# Shaping a helical minibinder against a YraN family protein

We begin with a 69-residue minibinder that lays two helices across the strands and neighbouring loops of its target, a YraN family protein.

Here is the target: MNYMRKLNSREIGAKYELLVKNYLLDKQYEIIETNFRTKNGEIDIIAKAGEYLVFAEVKYRSKNQYGTPKEAVTLQKQRRIISTAKQYLFATQLDAFCRFDVIEVFGNEHINHIVNAFEEA

And here is the starting design: MTRRERLLAREVLVGSADQIGQHAAFIERRERSGKPLSLSELAFILGAMAWYLGRAVEALRQLEEDARQ

The two are predicted to dock like this:
């Protein structure tokens, strides 16, 4: 019998980050870095998937609803993620195709992974 | 269609198909565990599967059209 205990927000965040990391590892992603920060913003997960360097935003969802990736990440947030990704690429000199994913994690531990949720404009 | 665009379309196709399978497996696991999903959870998951199917079909159409050109 495993009832979900009430966790504070930091504990919930850590749990969901671990769930997403394990999900990505199971999908053969190579996790390069987590919680990458610059003055312009932060990226929750940076991973490699084949020829793609994947910048993933992780969203906790406590509601069951039909979701679209664009509604989950505002244009302002998308711009911050893109800017931060460019700083990462400049600093590391990596030569890879870039992709921006959204990974939704639900209270029942379901994961909804949206490949190429938004693109550079 | 560039090589990059073709590769991305295939990633979307394969990724969307994978998500359909993952969603179906999640429903099955919850049923086996004796903790069935609520109707609203089922509606969300089934709707997401339908959305991924649409993404996959569109990616496939793009790849088919490119192959003709």
């Amino acid at each position: 019998m495993n009832y979900m205990r009430k966790l504070n927000s930091r504990e919930i965040g850590a749990k969901y980050e671990l769930l997403v990391k394990n999900y990505l590892l199971d999908k053969q992603y190579e996790i390069i870095e987590t919680n990458f920060r610059t003055k312009n913003g932060e990226i929750d997960i940076i991973a490699k998937a084949g020829e793609y360097l994947v910048f993933a935003e992780v969203k906790y969802r406590s509601k069951n609803q039909y979701g679209t990736p664009k509604e989950a990440v505002t244009l302002q947030k998308q711009r911050r993620i893109i800017s931060t990704a460019k700083q990462y690429l400049f600093a590391t000199q990596l030569d890879a195709f870039c992709r921006f994913d959204v990974i939704e994690v639900f209270g029942n531990e379901h994961i909804n992974h949206i490949v190429n949720a938004f693109e550079e404009a | 269609m560039t090589r990059r665009e073709r590769l991305l379309a295939r990633e979307v196709l394969v990724g969307s198909a994978d998500q359909i399978g993952q969603h179906a497996a999640f429903i099955e696991r919850r049923e086996r565990s004796g903790k069935p999903l609520s109707l609203s959870e089922l509606a969300f998951i089934l709707g997401a599967m339908a959305w991924y199917l649409g993404r996959a079909v569109e990616a496939l159409r793009q790849l088919e059209e490119d192959a003709r050109q």

None of these binders has been made or assayed, so every structure and binding effect is a computed prediction.

On the binder's first helix, L7 rests against target F97, while E11 and D18 form salt bridges with target R99 and K27. Further along, Q19, H23 and F26 meet the target stretch from N108 to H113. The second helix adds contacts running from E41 to R55. Both chains have a Y52, so watch which is meant. We compare each variant with the working design, the best one so far.

## 1. L7S/S40N/R55M

The variant L7S/S40N/R55M is predicted to impair binding. Serine 7 trades leucine's contact with target F97 for hydrogen bonds to target E51 and Y52. Methionine 55 loses arginine's hydrogen bonds to the target backbone at V115 and N116, while position 40 has no steady contact either way. Either loss could matter, and we keep the starting design.

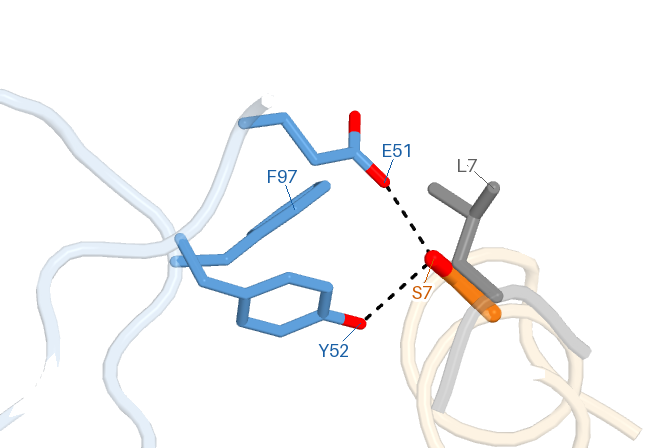
L7S beside target E51, Y52 and F97, with the old side chain gray, the new one orange and target residues blue. Throughout, dashed lines are the polar contacts of just the one model drawn; the text goes by what most predictions agree on, which may be fewer bonds.

## 2. H23K/E41L/G47V

With H23K/E41L/G47V, the modelled interaction gets much weaker. H23 normally hydrogen-bonds to target H110 and N112, and E41 to target N108, while G47 has no regular partner. The variant cannot be placed reliably on the target, so we can only suspect that those polar contacts are missed.

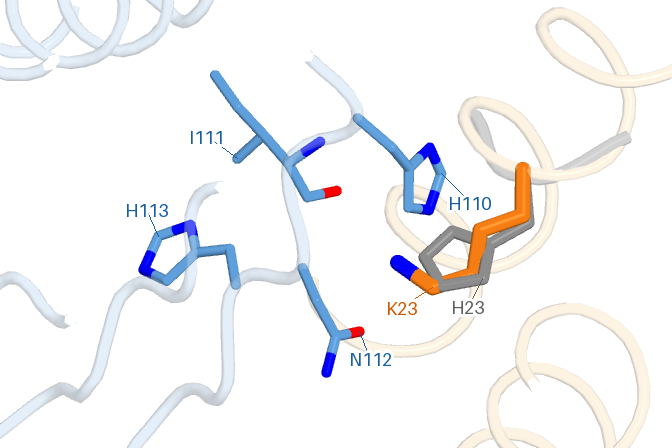
H23K near target H110 and N112, with the variant laid onto the earlier design's pose.

## 3. F44Y

F44Y leaves predicted binding about the same. The ring, now carrying a hydroxyl, stays against target F106 and exchanges target Y66 for H110. That looks like an even trade, and the working design stands.

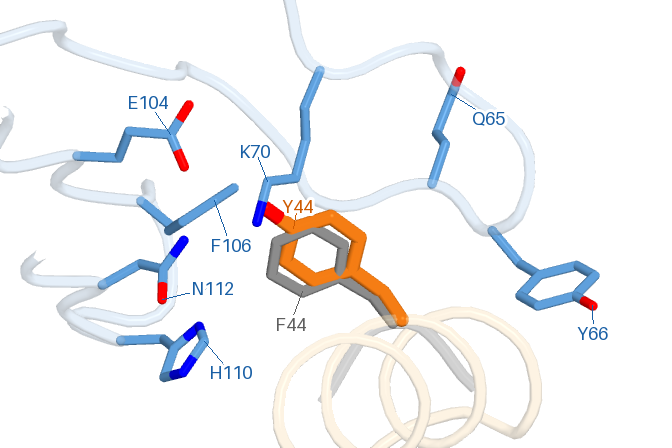
F44Y among target residues including Y66, F106 and H110.

## 4. Y52R

Y52R in the binder brings a large predicted loss. The tyrosine lies against target N112 and hydrogen-bonds to it and to the backbone of H113. With arginine, the binding arrangement is uncertain. Perhaps a long, charged chain cannot stand in for a ring so close to the target's strand.

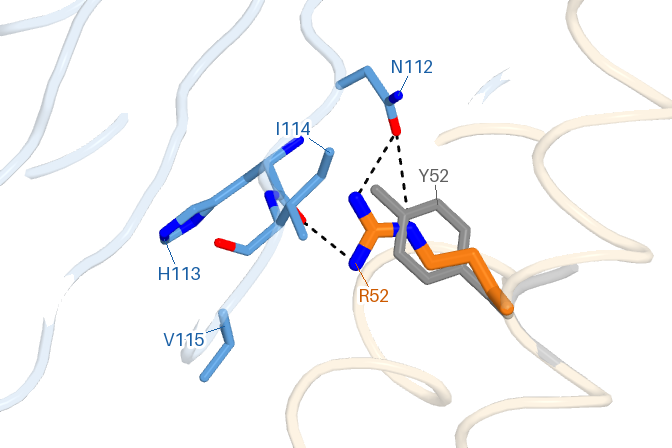
Binder Y52R beside target N112, H113, I114 and V115.

## 5. L7M/F44Y/A48S

With L7M/F44Y/A48S, the modelled interaction gets stronger. Methionine 7 keeps target F97 and also reaches target Y52. Where alanine 48 only grazes target N112, serine hydrogen-bonds to both N112 and K70. Tyrosine 44 also bonds to N112, although binder Y52 gives up its own bond there.

A small hydroxyl plausibly suits this polar patch. Still, F44Y alone is neutral and the other replacements are not isolated, so the credit belongs to the set. All three enter the working design.

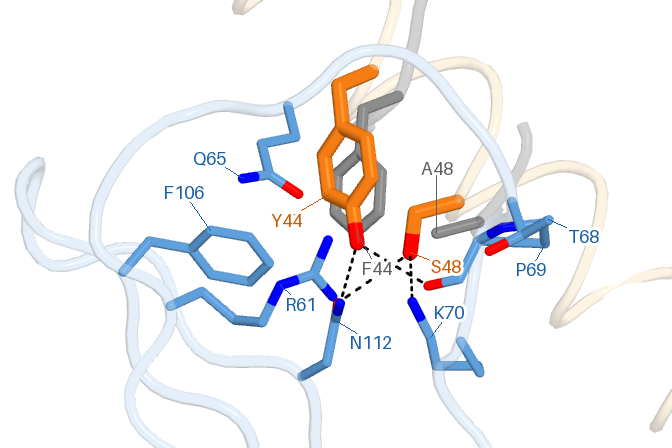
F44Y and A48S with target residues including Q65, K70, F106 and N112.

## 6. Q19H/E41S/Y44K

Next comes Q19H/E41S/Y44K, which is predicted to impair binding severely. It removes side chains that hydrogen-bond to the target: Q19 to Y23 and the H113 backbone, E41 to N108, and Y44 to N112. No dependable arrangement emerges, so we cannot say which change costs most.

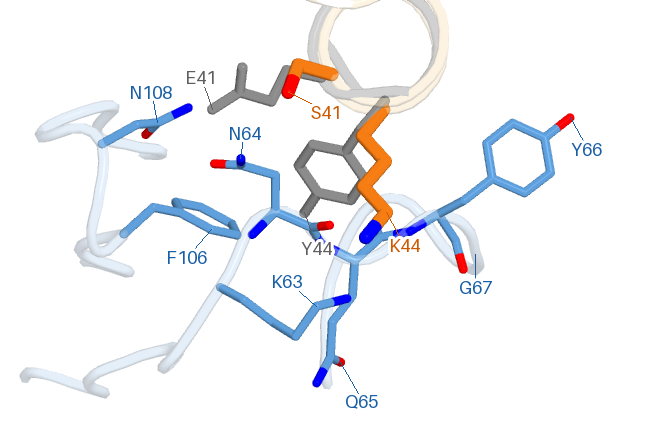
Y44K and E41S near target Y66, F106 and N108, with the variant superimposed on the earlier design's pose.

## 7. R55F

R55F makes the modelled interaction much weaker. Arginine donates hydrogen bonds to the target backbone at V115 and N116, which a phenyl ring cannot do. That is a likely explanation, though the variant's placement is too uncertain to show new contacts.

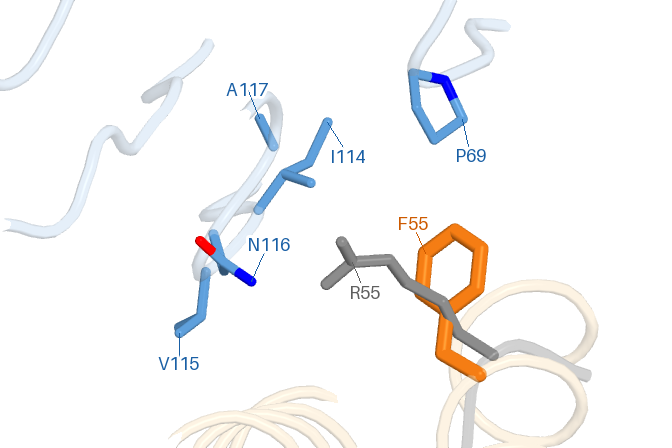
R55F beside target I114, V115 and N116.

## 8. F26I/Y44I/S48A

For F26I/Y44I/S48A, we see a large predicted loss. F26 covers target N108, E109 and H110, whereas isoleucine meets Y66 and H110. Isoleucine 44 leaves target F106 for Y66 and G67, and alanine 48 loses serine's bonds to target K70 and N112. Binder E41 also lets go of target N108. Together, these shifts suggest that the binder settles differently without the rings and hydroxyls.

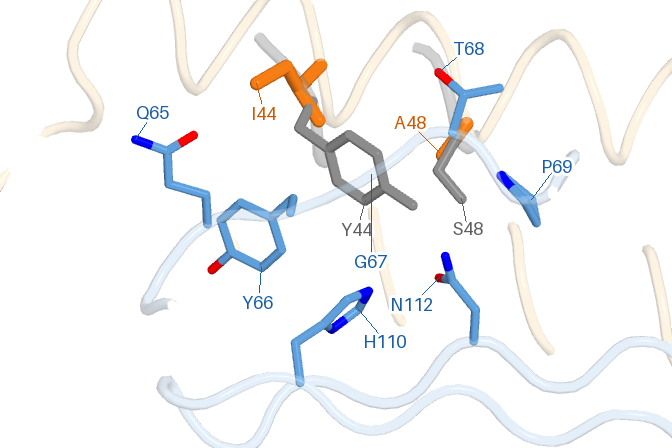
Y44I and S48A near target Y66, G67, T68, P69 and N112.

## 9. S40D

S40D makes no appreciable difference to predicted binding. Neither serine nor aspartate holds a lasting contact, so the added charge probably sits too far from the target to matter. We do not carry it forward.

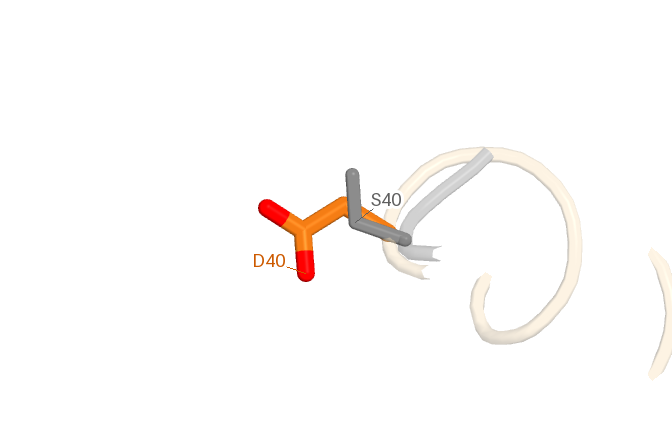
S40D, with no target residue close enough to be drawn.

## 10. E41H

E41H is predicted to impair binding sharply. Glutamate hydrogen-bonds to target N108, but histidine instead bonds to and leans on target Y66. Meanwhile, binder F26 loses touch with target N108 and E109. The new partnership apparently cannot repay a looser hold on that turn of the target.

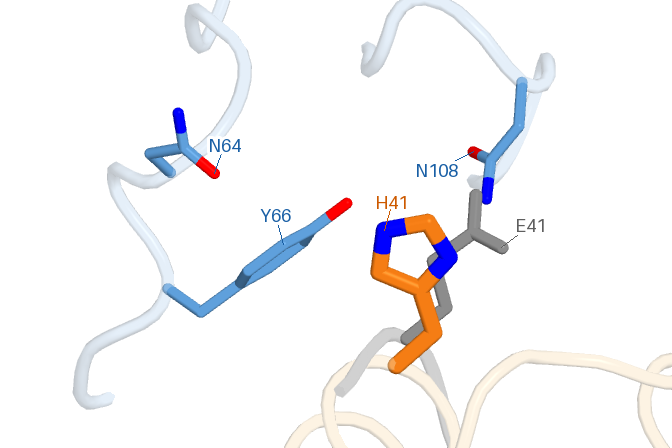
E41H with target N64, Y66 and N108.

## 11. Y52H

Y52H in the binder brings a predicted gain. Tyrosine touches target K70, N112 and H113 and bonds to the H113 backbone, while the smaller histidine simply hydrogen-bonds to N112. Nearby, binder Y44 switches a hydrogen bond from target N112 to E104, and binder V12 gains contact with target N116. A compact polar ring may let its neighbours fit better. H52 joins the working design.

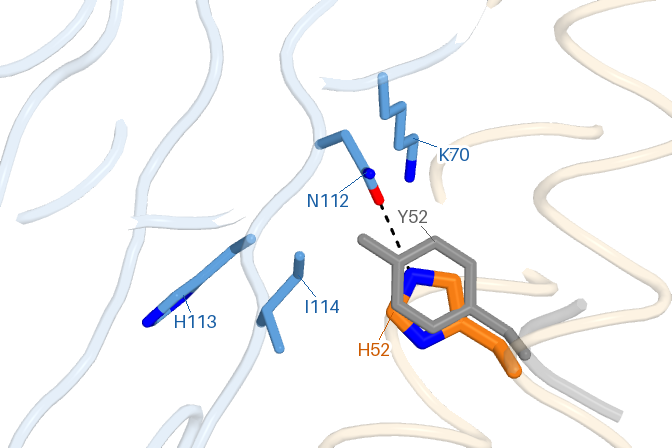
Binder Y52H beside target K70, N112, H113 and I114.

## 12. R55W

With R55W, the modelled interaction gets far weaker. Tryptophan settles against target K70 and I114, but the backbone hydrogen bonds to V115 and N116 disappear. As with phenylalanine, a broad aromatic surface seems a poor substitute for arginine's hydrogen-bond donors.

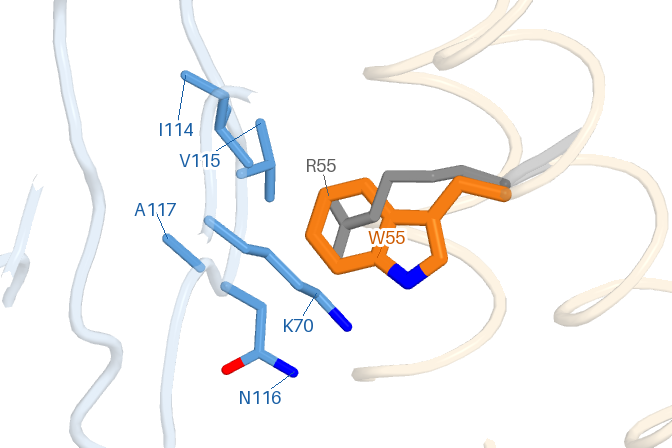
R55W with target K70, I114, V115 and N116.

## 13. I45E

I45E produces a large predicted loss. Isoleucine rests against target H110, whereas glutamate hydrogen-bonds to H110 and Y66. Elsewhere, binder F26 loses target E109, and binder S48 loses its bond to target N112. Stripping water from a carboxylate is costly, which may outweigh the new bonds.

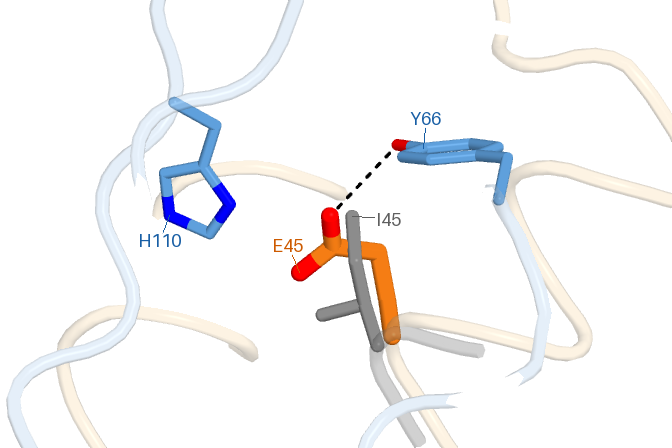
I45E beside target Y66 and H110.

## 14. A17V/H23N/K35E

The combination A17V/H23N/K35E is predicted to impair binding. Positions 17 and 35 have no persistent target partners before or after. Histidine 23 lies against target H110 and N112 and bonds to N112, while asparagine only bonds to H110. Other first-helix contacts shift, with M7 losing target F97 and Q19 its bond to target Y23. H23N is the natural suspect, but it is not tried alone.

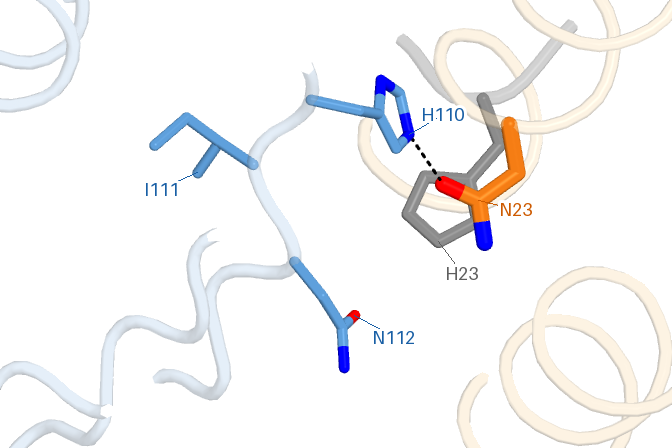
H23N with target H110, I111 and N112.

## 15. L8A/V12I/Y44R

Under L8A/V12I/Y44R, the modelled interaction holds about level. Alanine 8 gives up most of leucine's contact with target Y52, R99 and N116, while isoleucine 12 stays against N116. Arginine 44 keeps target Y66 and adds a backbone hydrogen bond there, but loses F106, K70 and E104. The contacts do not explain why so much change costs so little. The working design stays as it is.

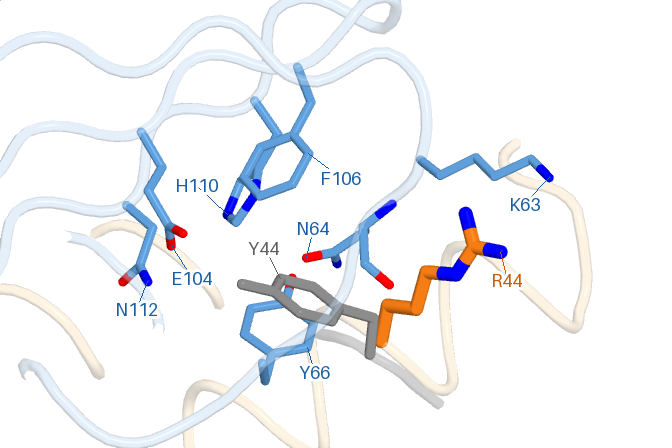
Y44R among target residues including Y66, E104 and F106.

## 16. I45S/H52Y/R55K

I45S/H52Y/R55K gives a large predicted loss. It disturbs the residues that meet target H110, N112 and the backbone at V115 and N116, and no trustworthy placement results. Lysine keeps the charge of arginine without its forked, hydrogen-bonding tip, but we cannot separate that effect from the others.

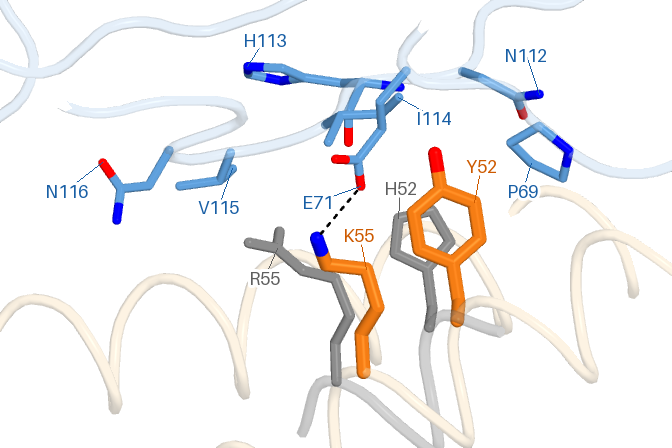
H52Y and R55K near target N112, V115 and N116, with the variant's side chains shown against the old ones.

## 17. Q22Y

With Q22Y, predicted binding is essentially unchanged. Glutamine lies against target K27, while tyrosine meets target Y23 and I111 and bonds to the I111 backbone. The new contacts seem only to offset the old one, so Q22 stays.

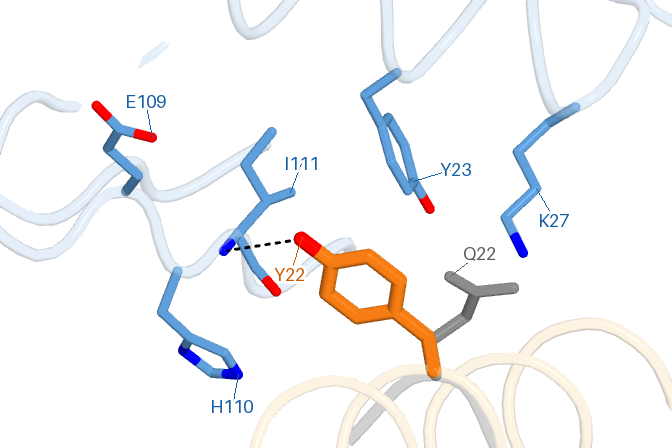
Q22Y beside target Y23, K27 and I111.

## What this target wants

The best design overall carries L7M/F44Y/A48S/Y52H, and its modelled interaction is much stronger than the starting design's, with a confidently predicted interface.

Here is its sequence: MTRRERMLAREVLVGSADQIGQHAAFIERRERSGKPLSLSELAYILGSMAWHLGRAVEALRQLEEDARQ

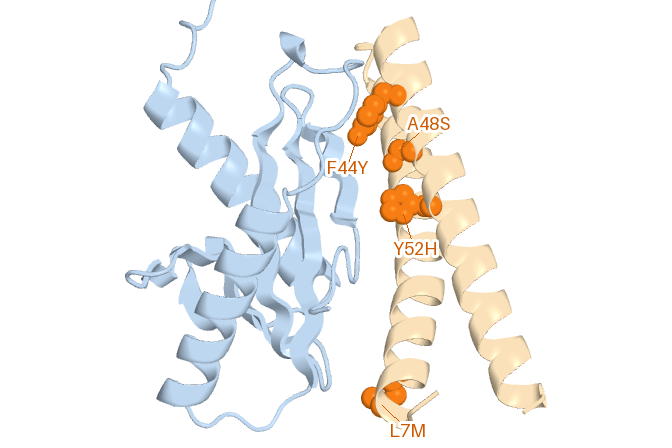
The whole final complex, with the target pale blue, the binder pale orange and side chains that differ from the start as orange spheres.

The predictions favor compact hydrogen-bonding side chains around target N112, supplied by binder H23, S48 and H52. On either side, they favor glutamate at binder position 41, reaching target N108, and arginine at 55, reaching the target backbone at V115 and N116. Against target H110, they favor the nonpolar surfaces of binder F26 and I45.

The first helix completes the modelled interface, with M7 on target F97, Q19 bonding to target Y23 and H113, and salt bridges from E11 and D18, though none of these is probed alone. Binder positions 22 and 40 accept the alternatives tried, and 44 takes either phenylalanine or tyrosine.

What should we avoid? The predictions argue against aromatic rings at binder position 55, arginine at 52, histidine at 41 and glutamate at 45. They favor refining the polar fit around target N112 while keeping the anchors on both sides intact.